# Side-chain chemistry of a minibinder against a GCN5-like N-acetyltransferase

The site on this GCN5-like N-acetyltransferase from Gallaecimonas posed a mixed chemical problem. Its strands, helices and loops present nonpolar side chains alongside charged residues and polar backbone groups. A binder has to cover the former while offering partners to any polar groups it shields from water.

Target sequence: MIRSIDTPQDIEAVLALWQQAGLALTPGQDWDQEIQWVAQQLLPQSQTWLYEQEGIQGFITTEQRQVKALCVSNTARGKGIGKALLAYAQSRCPQLEVQLMTSAQDGHSYFKQQGFHPVRELLDSRTGQFLLHMAPRKAGSYFSY

Starting minibinder, 87 residues: SDEAIANGLGPFVAKLVREAKKQPKKAYLKFLEEFKAFFEELVKDPGLSSIIRRAIEAIIEFLQEMIEEAETGIPTEQSNSGPVFGN

Here is the predicted structure of the unmutated complex.
Amino acid sequence: MIRSIDTPQDIEAVLALWQQAGLALTPGQDWDQEIQWVAQQLLPQSQTWLYEQEGIQGFITTEQRQVKALCVSNTARGKGIGKALLAYAQSRCPQLEVQLMTSAQDGHSYFKQQGFHPVRELLDSRTGQFLLHMAPRKAGSYFSY
Amino acid sequence: SDEAIANGLGPFVAKLVREAKKQPKKAYLKFLEEFKAFFEELVKDPGLSSIIRRAIEAIIEFLQEMIEEAETGIPTEQSNSGPVFGN
């Protein structure tokens, strides 16, 4: 059951999942400041889709052609929720690209399995984290460029 | 460790650039060009580990993008990424 983010309770659930996922990747980060930025800066400018099954179990946030976050609850992992969210977002924008921390090896492997390939490394101007930019195999894997 | 050094360079550079951006455009551009040149000299050291070298190369590219943004007034595409998990 995928639906758009709507209520303050939806926002609270997204923020909780964001913090849970981010703590695993960058445990020393100032999470009060990060959560404030997500709530007040990112989410209002983005599209967020929720996977809901007896509560919000995951979400994907996109802005233009970029996946900005893809999080699944620790207790709901292994059920294909992330794949369902990504496929839903790709149906609306086949050109979606993703940038993830260079330290997030599990994410690199996951997106390679989904047909993404590394493009370049870059520095995130907001956090100073090094990111790996991954893009899909050309969706027009088509022959007529 | 080299990994710790590499992981600390990015936030340090990003912070200095943010502070420098508060200055007039000419001073900001001069800072960016000098900061980039410093890293361009640093990256020539053949003794650098691959992880440090890659971090410095990413920093050089970032500084060049900031120079271009400041010169043209056209925002450079930059990610403000959150956690991305696959499963």

The binding outcomes below were computed from predicted structures, and nothing was measured. The starting binder met the target through helix 1, helix 3 and its C-terminal loop. Each variant was built on, and compared with, the best design up to that point, called the working design. All mutations were in the binder.

## 1. Val13 to Trp and Arg18 to Tyr

With Val13 to Trp and Arg18 to Tyr, predicted binding deteriorated. In helix 1, Val13 had grazed target Leu123, and Arg18 had hydrogen-bonded to the backbone of target Ser125. The variant could not be placed reliably on the target, so crowding by tryptophan and loss of the arginine bond remained only possible explanations. The starting design was retained.

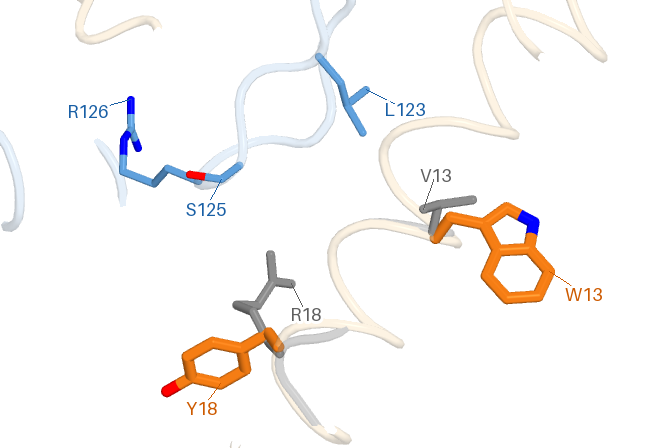
Val13 to Trp and Arg18 to Tyr, overlaid on the earlier pose, with old side chains gray, new ones orange, and target Leu123, Ser125 and Arg126 blue. Dashes in these pictures mark polar contacts in a single prediction; the discussion ignores those that don't recur across predictions.

## 2. Arg54 to Glu and Gly82 to Met

Introducing Arg54 to Glu and Gly82 to Met lowered predicted affinity. Arg54 in helix 3 had formed a salt bridge with target Glu121, and Gly82 in the loop had shared a backbone hydrogen bond with target Lys68. No dependable pose emerged. The reversed charge may have repelled Glu121, or methionine may have lacked room; neither mutation was kept.

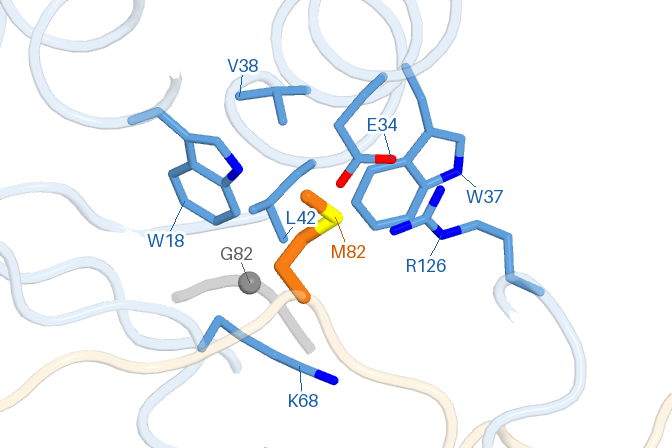
Gly82 to Met, with target Trp37, Lys68 and Arg126.

## 3. Ala58 to Arg and Gly86 to Phe

Ala58 to Arg and Gly86 to Phe left the binder's modelled hold tighter. In helix 3, Arg58 preserved alanine's contact with target Phe130 and also reached Glu121. In the loop, where Gly86 had lacked a stable partner, Phe86 settled against target Leu70, Gly107, Tyr110 and Phe111, plausibly burying more nonpolar surface.

The pose also shifted: binder Val84 gained contacts with target Val67 and Lys68, while binder Ser79 released target Gln99. Credit could not be divided between the mutations, and both entered the working design.

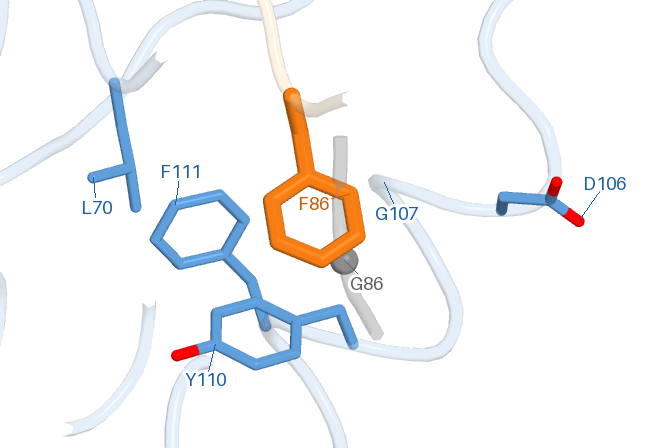
Gly86 to Phe, with the old binder overlaid on the new pose, beside target Leu70, Tyr110 and Phe111.

## 4. Phe86 to Tyr

Predicted affinity was roughly maintained with Phe86 to Tyr. The ring still met target Gly107 and Tyr110, but exchanged Leu70 and Phe111 for contact with Asp106 and a hydrogen bond to the Gly107 backbone. The polar gain may have offset the lost nonpolar packing. Phe86 stayed.

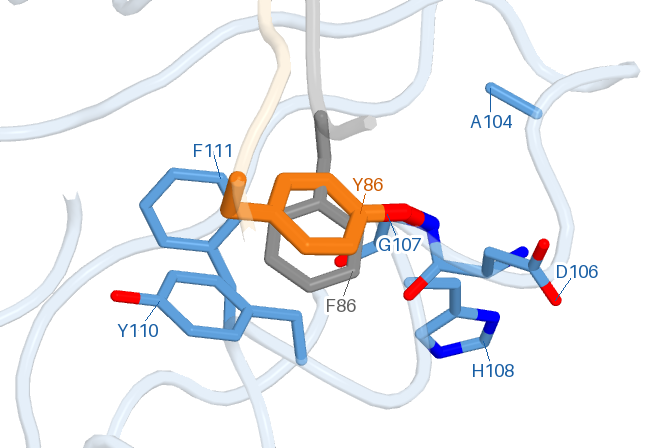
Phe86 to Tyr, with the old binder overlaid on the new pose, beside target Asp106, Gly107 and Tyr110.

## 5. Glu65 to Asp and Ser81 to Arg

The computed binding outcome for Glu65 to Asp and Ser81 to Arg was a loss. In helix 3, the shorter Asp65 preserved the salt bridge to target Arg120. In the loop, Ser81 had only brushed target Lys68 and Asp124, whereas Arg81 lay against target Trp37 and paired with Glu34. It also approached target Arg126, and that repulsion may have outweighed the gains, although Asp65 could have contributed. Both mutations were dropped.

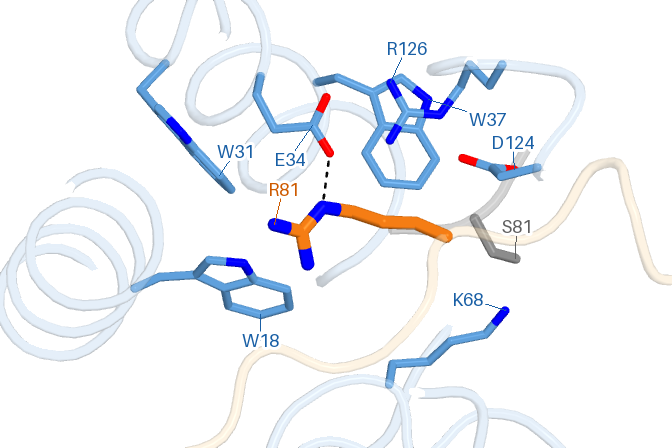
Ser81 to Arg, with target Glu34, Trp37 and Arg126.

## 6. Asn87 to Leu

Predicted affinity for the Asn87 to Leu variant stayed about the same. The terminal asparagine had hydrogen-bonded to target Arg77 and the Val72 backbone; leucine instead rested on target Ala21. Hydrogen bonds at a chain end often compete with water, which may explain why they were replaceable. Asn87 was retained.

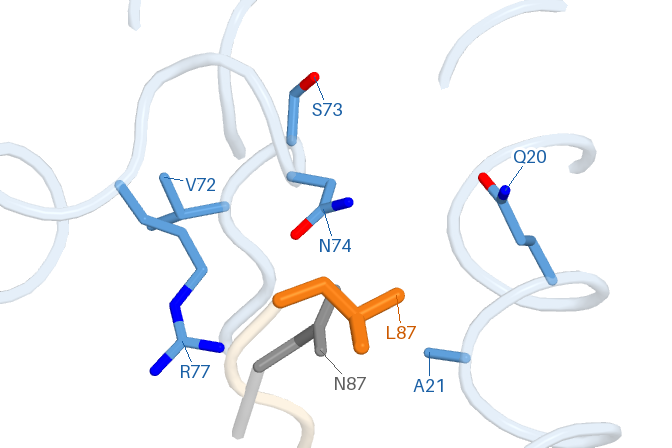
Asn87 to Leu, with target Ala21, Val72 and Arg77.

## 7. Gln78 to Ser and Pro83 to Gln

With Gln78 to Ser and Pro83 to Gln, predicted binding held about steady. Loop position 78 traded packing against target Leu122 for hydrogen bonds with Leu123 and Ser125, while Gln83 touched target Met101 and Leu131 as proline had. The added bonds brought no evident net benefit, and the working design was unchanged.

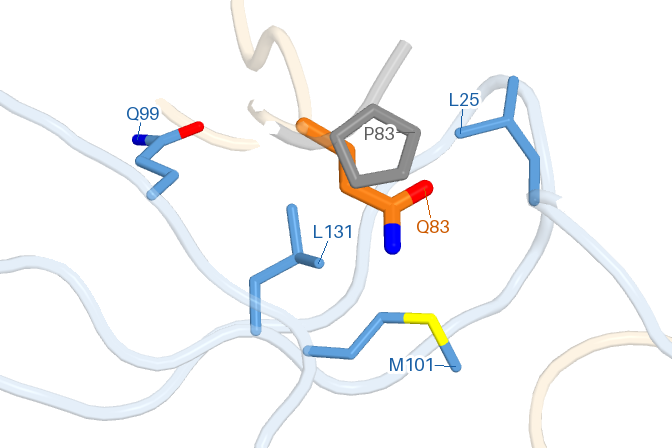
Pro83 to Gln, with target Met101 and Leu131.

## 8. Pro11 to Lys and Gln78 to Thr

Introducing Pro11 to Lys and Gln78 to Thr raised predicted affinity. In helix 1, Lys11 maintained proline's contact with target Gly128 and added a hydrogen bond between the two backbones. Proline has no amide hydrogen to donate, so any benefit here may have come from the backbone more than from lysine's charge. Thr78 only skimmed target Leu122, against which glutamine had packed, while binder Ser81 gained a hydrogen bond to target Asp124. Both mutations were carried forward, with their separate contributions unresolved.

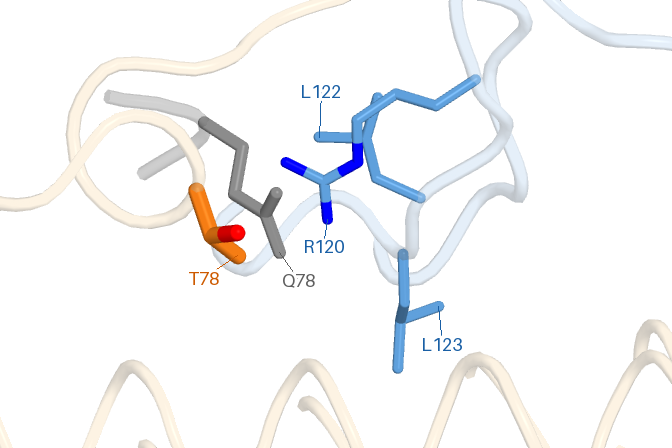
Gln78 to Thr, with target Arg120, Leu122 and Leu123.

## 9. Phe85 to Arg

Phe85 to Arg tightened the binder's predicted hold. The loop phenylalanine had sat among target Trp18, Ala21, Gly22, Trp31, Ala69 and Cys71. Arginine preserved most of that packing and the backbone pairing with target Lys68 and Leu70, and added hydrogen bonds to the backbones of target Trp18, Gly22 and Leu23.

This pocket apparently suited a side chain with a hydrocarbon stem for packing and a tip that could donate to several carbonyls. Arg85 joined the working design.

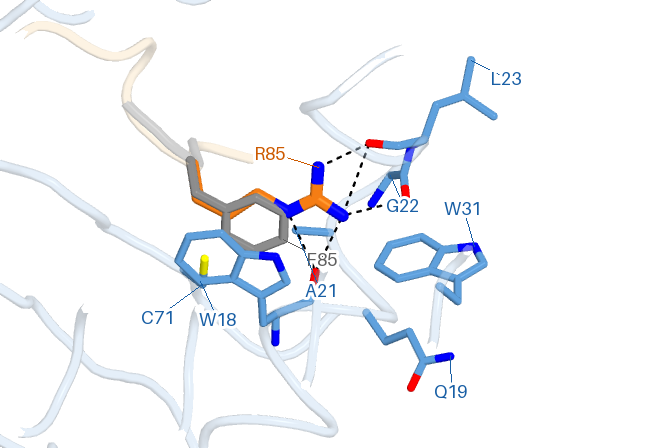
Phe85 to Arg, with target Trp18, Gly22 and Leu23.

## 10. Glu77 to Ala and Arg85 to Tyr

Computed affinity worsened with Glu77 to Ala and Arg85 to Tyr. Alanine removed a loop charge that had sat close to target Glu97, but also gave up a salt bridge to target Arg120 and a hydrogen bond to His133. Tyr85 stayed in the pocket and hydrogen-bonded to target Glu34, without reproducing the bonds from arginine's tip to the target backbone. Either loss could have mattered, and the variant was set aside.

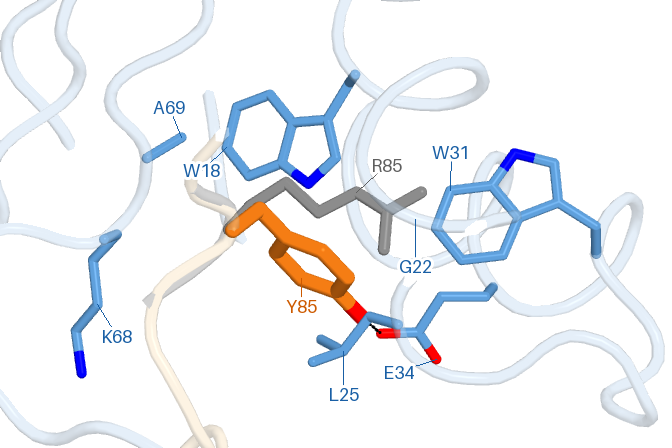
Arg85 to Tyr, with target Trp18, Trp31 and Glu34.

## 11. Phe62 to Ile and Arg85 to Leu

Against the working design, Phe62 to Ile with Arg85 to Leu produced a large loss in predicted binding. In helix 3, Phe62 had covered target Leu123 and Ser125, whereas Ile62 met Leu122, Leu123 and Phe130. Leu85 retained part of the pocket packing, but its side chain could form no hydrogen bonds. This pair alone could not show which change cost more, and neither was kept.

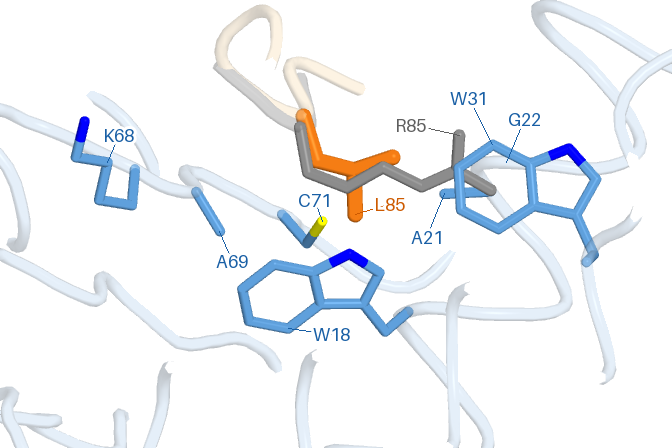
Arg85 to Leu, with target Trp18, Ala21 and Cys71.

## 12. Lys11 to Trp and Pro83 to Gln

Predicted affinity for the Lys11 to Trp and Pro83 to Gln variant fell sharply. Trp11 preserved the backbone bond to target Gly128 but lost the packing there. Gln83 stayed on target Leu131, left Leu25 for Met101 and hydrogen-bonded to Gln129. Binder Arg85 also lost its bond to target Trp18. These modest changes did not readily explain so large a decline, and the working design stood.

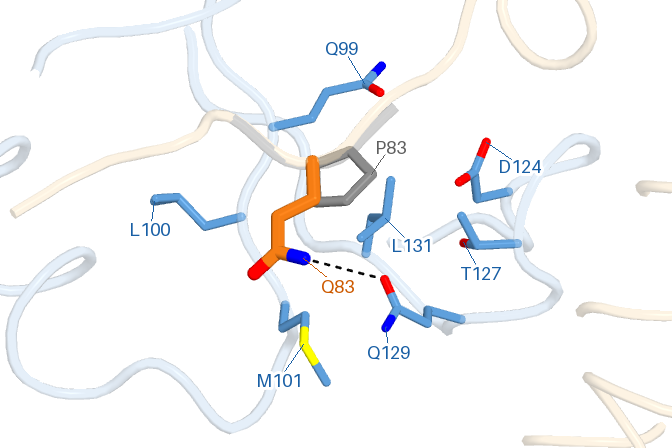
Pro83 to Gln, with target Met101, Gln129 and Leu131.

## 13. Phe86 to Leu

With Phe86 to Leu, modelled binding deteriorated greatly. Leucine still reached target Leu70 and Phe111, but no longer Gly107 or Tyr110, and the neighbouring binder Arg85 lost part of its grip on its own pocket. Since tyrosine had been tolerated, the position appeared to need the breadth of an aromatic ring more than hydrophobicity alone. Phe86 was retained.

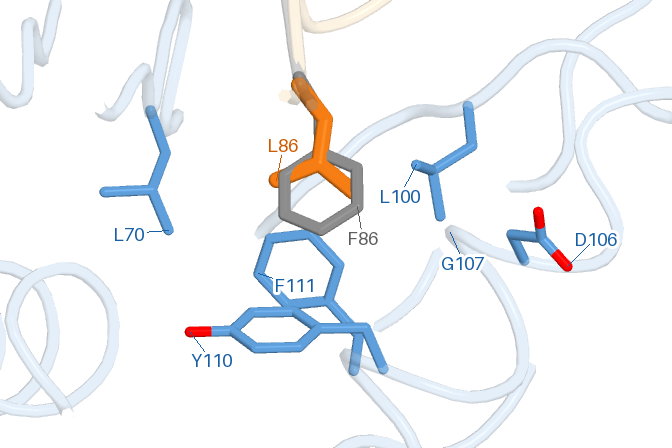
Phe86 to Leu, with target Leu70, Gly107, Tyr110 and Phe111.

## 14. Phe62 to Ile

Introducing Phe62 to Ile alone lowered predicted affinity steeply. The side chain again left target Ser125 and lay against Leu122, Leu123 and Phe130. In helix 1, binder Lys11 lost its contacts with target Gly128, and binder Arg18 lost its bond to the backbone of target Arg126. Replacing a flat ring with a branched side chain may have altered how both helices sat.

The mutation was discarded. It was sufficient for a large loss like that of variant 11, leaving the cost of Leu85 unknown.

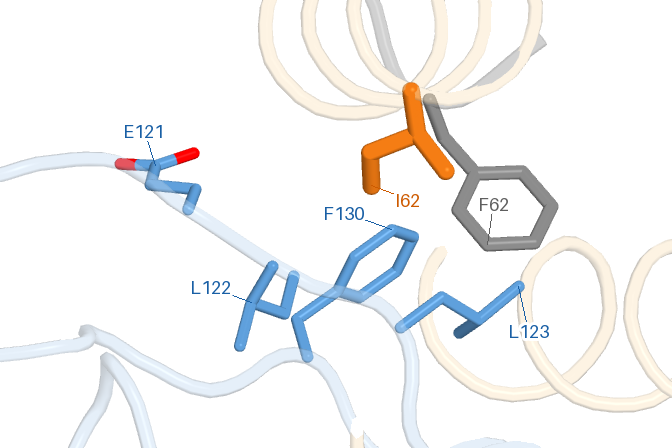
Phe62 to Ile, with the old binder overlaid on the new pose, beside target Leu122, Leu123 and Phe130.

## 15. Ile59 to Tyr and Glu65 to Ser

Ile59 to Tyr and Glu65 to Ser, both in helix 3, left the computed hold far looser. Tyr59 contacted target Phe130 as isoleucine had, but Ser65 lost the salt bridge to target Arg120 and found no lasting replacement. The backbone bond from binder Lys11 to target Gly128 also disappeared. The missing charge, the added bulk or both may have been responsible, and neither mutation was adopted.

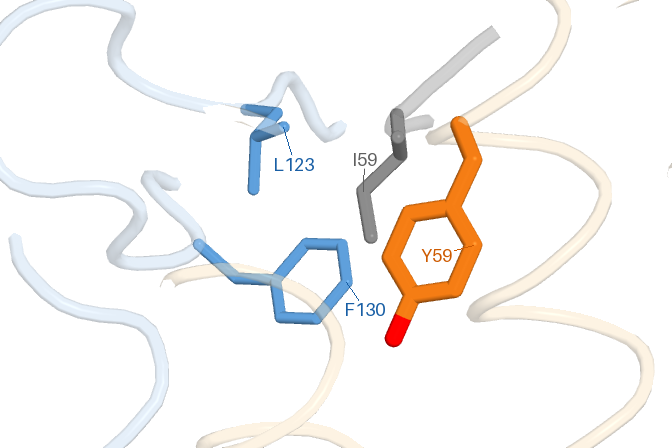
Ile59 to Tyr, with target Leu123 and Phe130.

## 16. Asn7 to Val and Arg85 to Trp

Expected affinity worsened greatly with Asn7 to Val and Arg85 to Trp. Position 7 in helix 1 made only glancing contact with target Gly128 before and after. Trp85 packed among target Trp18, Leu25 and Trp31 but lacked the hydrogen bonds of arginine's tip. That loss seemed the likelier cause, though it was not isolated. The working design was kept.

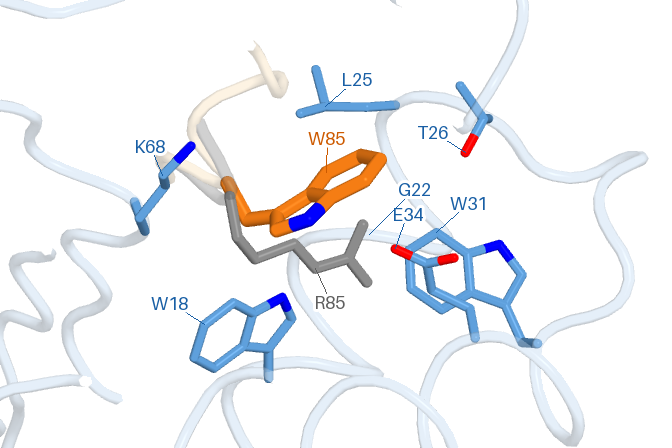
Arg85 to Trp, with target Trp18, Leu25 and Trp31.

## 17. Pro83 to Trp and Arg85 to Phe

The predicted binding outcome for Pro83 to Trp and Arg85 to Phe was a loss. Position 83 moved from target Leu25 and Leu131 to Lys68. Phe85 left arginine's pocket for target Leu70, Gly107, Tyr110 and Phe111, the patch that binder Phe86 occupied in the working design. This suggested that the loop had slipped out of register, and the variant was not adopted.

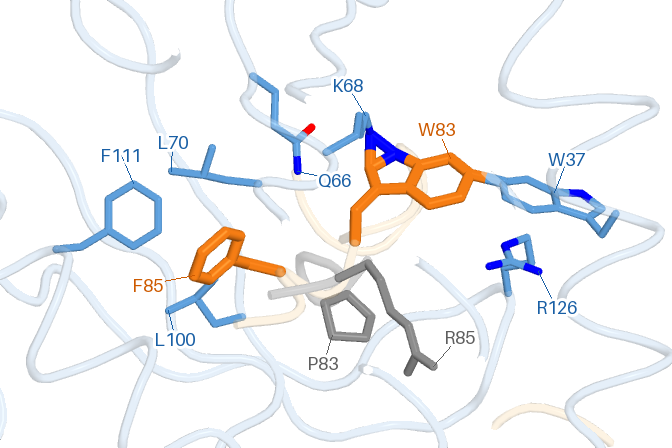
Pro83 to Trp and Arg85 to Phe, with target Lys68, Leu70 and Phe111.

## The highest-ranked design

Variant 9 ranked highest, with far better predicted binding than the start. It carried Pro11 to Lys, Ala58 to Arg, Gln78 to Thr, Phe85 to Arg and Gly86 to Phe, and its interface was modelled with confidence.

Final sequence: SDEAIANGLGKFVAKLVREAKKQPKKAYLKFLEEFKAFFEELVKDPGLSSIIRRAIERIIEFLQEMIEEAETGIPTETSNSGPVRFN

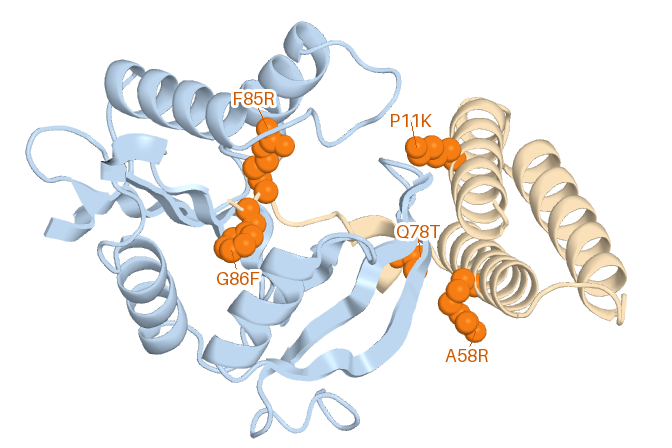
The final complex, with the target pale blue, the binder pale orange and side chains that differ from the start as orange spheres.

## What this target asks of a binder

The predictions favored a binder loop that paired its backbone with target Lys68, Leu70 and Gln99 and anchored two adjacent side chains. At binder position 85 they favored arginine, which combined packing with hydrogen bonds to the backbones of target Trp18, Gly22 and Leu23. At position 86 they favored phenylalanine or tyrosine, reaching target Gly107 and Tyr110. In helix 3, the clearest preference was for Phe62 over target Leu123 and Ser125.

Support for other features came only from paired mutations. The favored design had binder Arg54 opposite target Glu121, binder Arg58 and Ile59 on target Phe130, and binder Glu65 and Glu77 near target Arg120. It also had a residue at binder position 11 that both packed against and hydrogen-bonded to target Gly128.

The predictions argued against replacing the ring at binder position 62 with isoleucine or the one at 86 with leucine. Less conclusively, they disfavored bulky replacements at positions 13, 59, 82 and 83, removal of the salt bridges, and a positive charge beside target Arg126.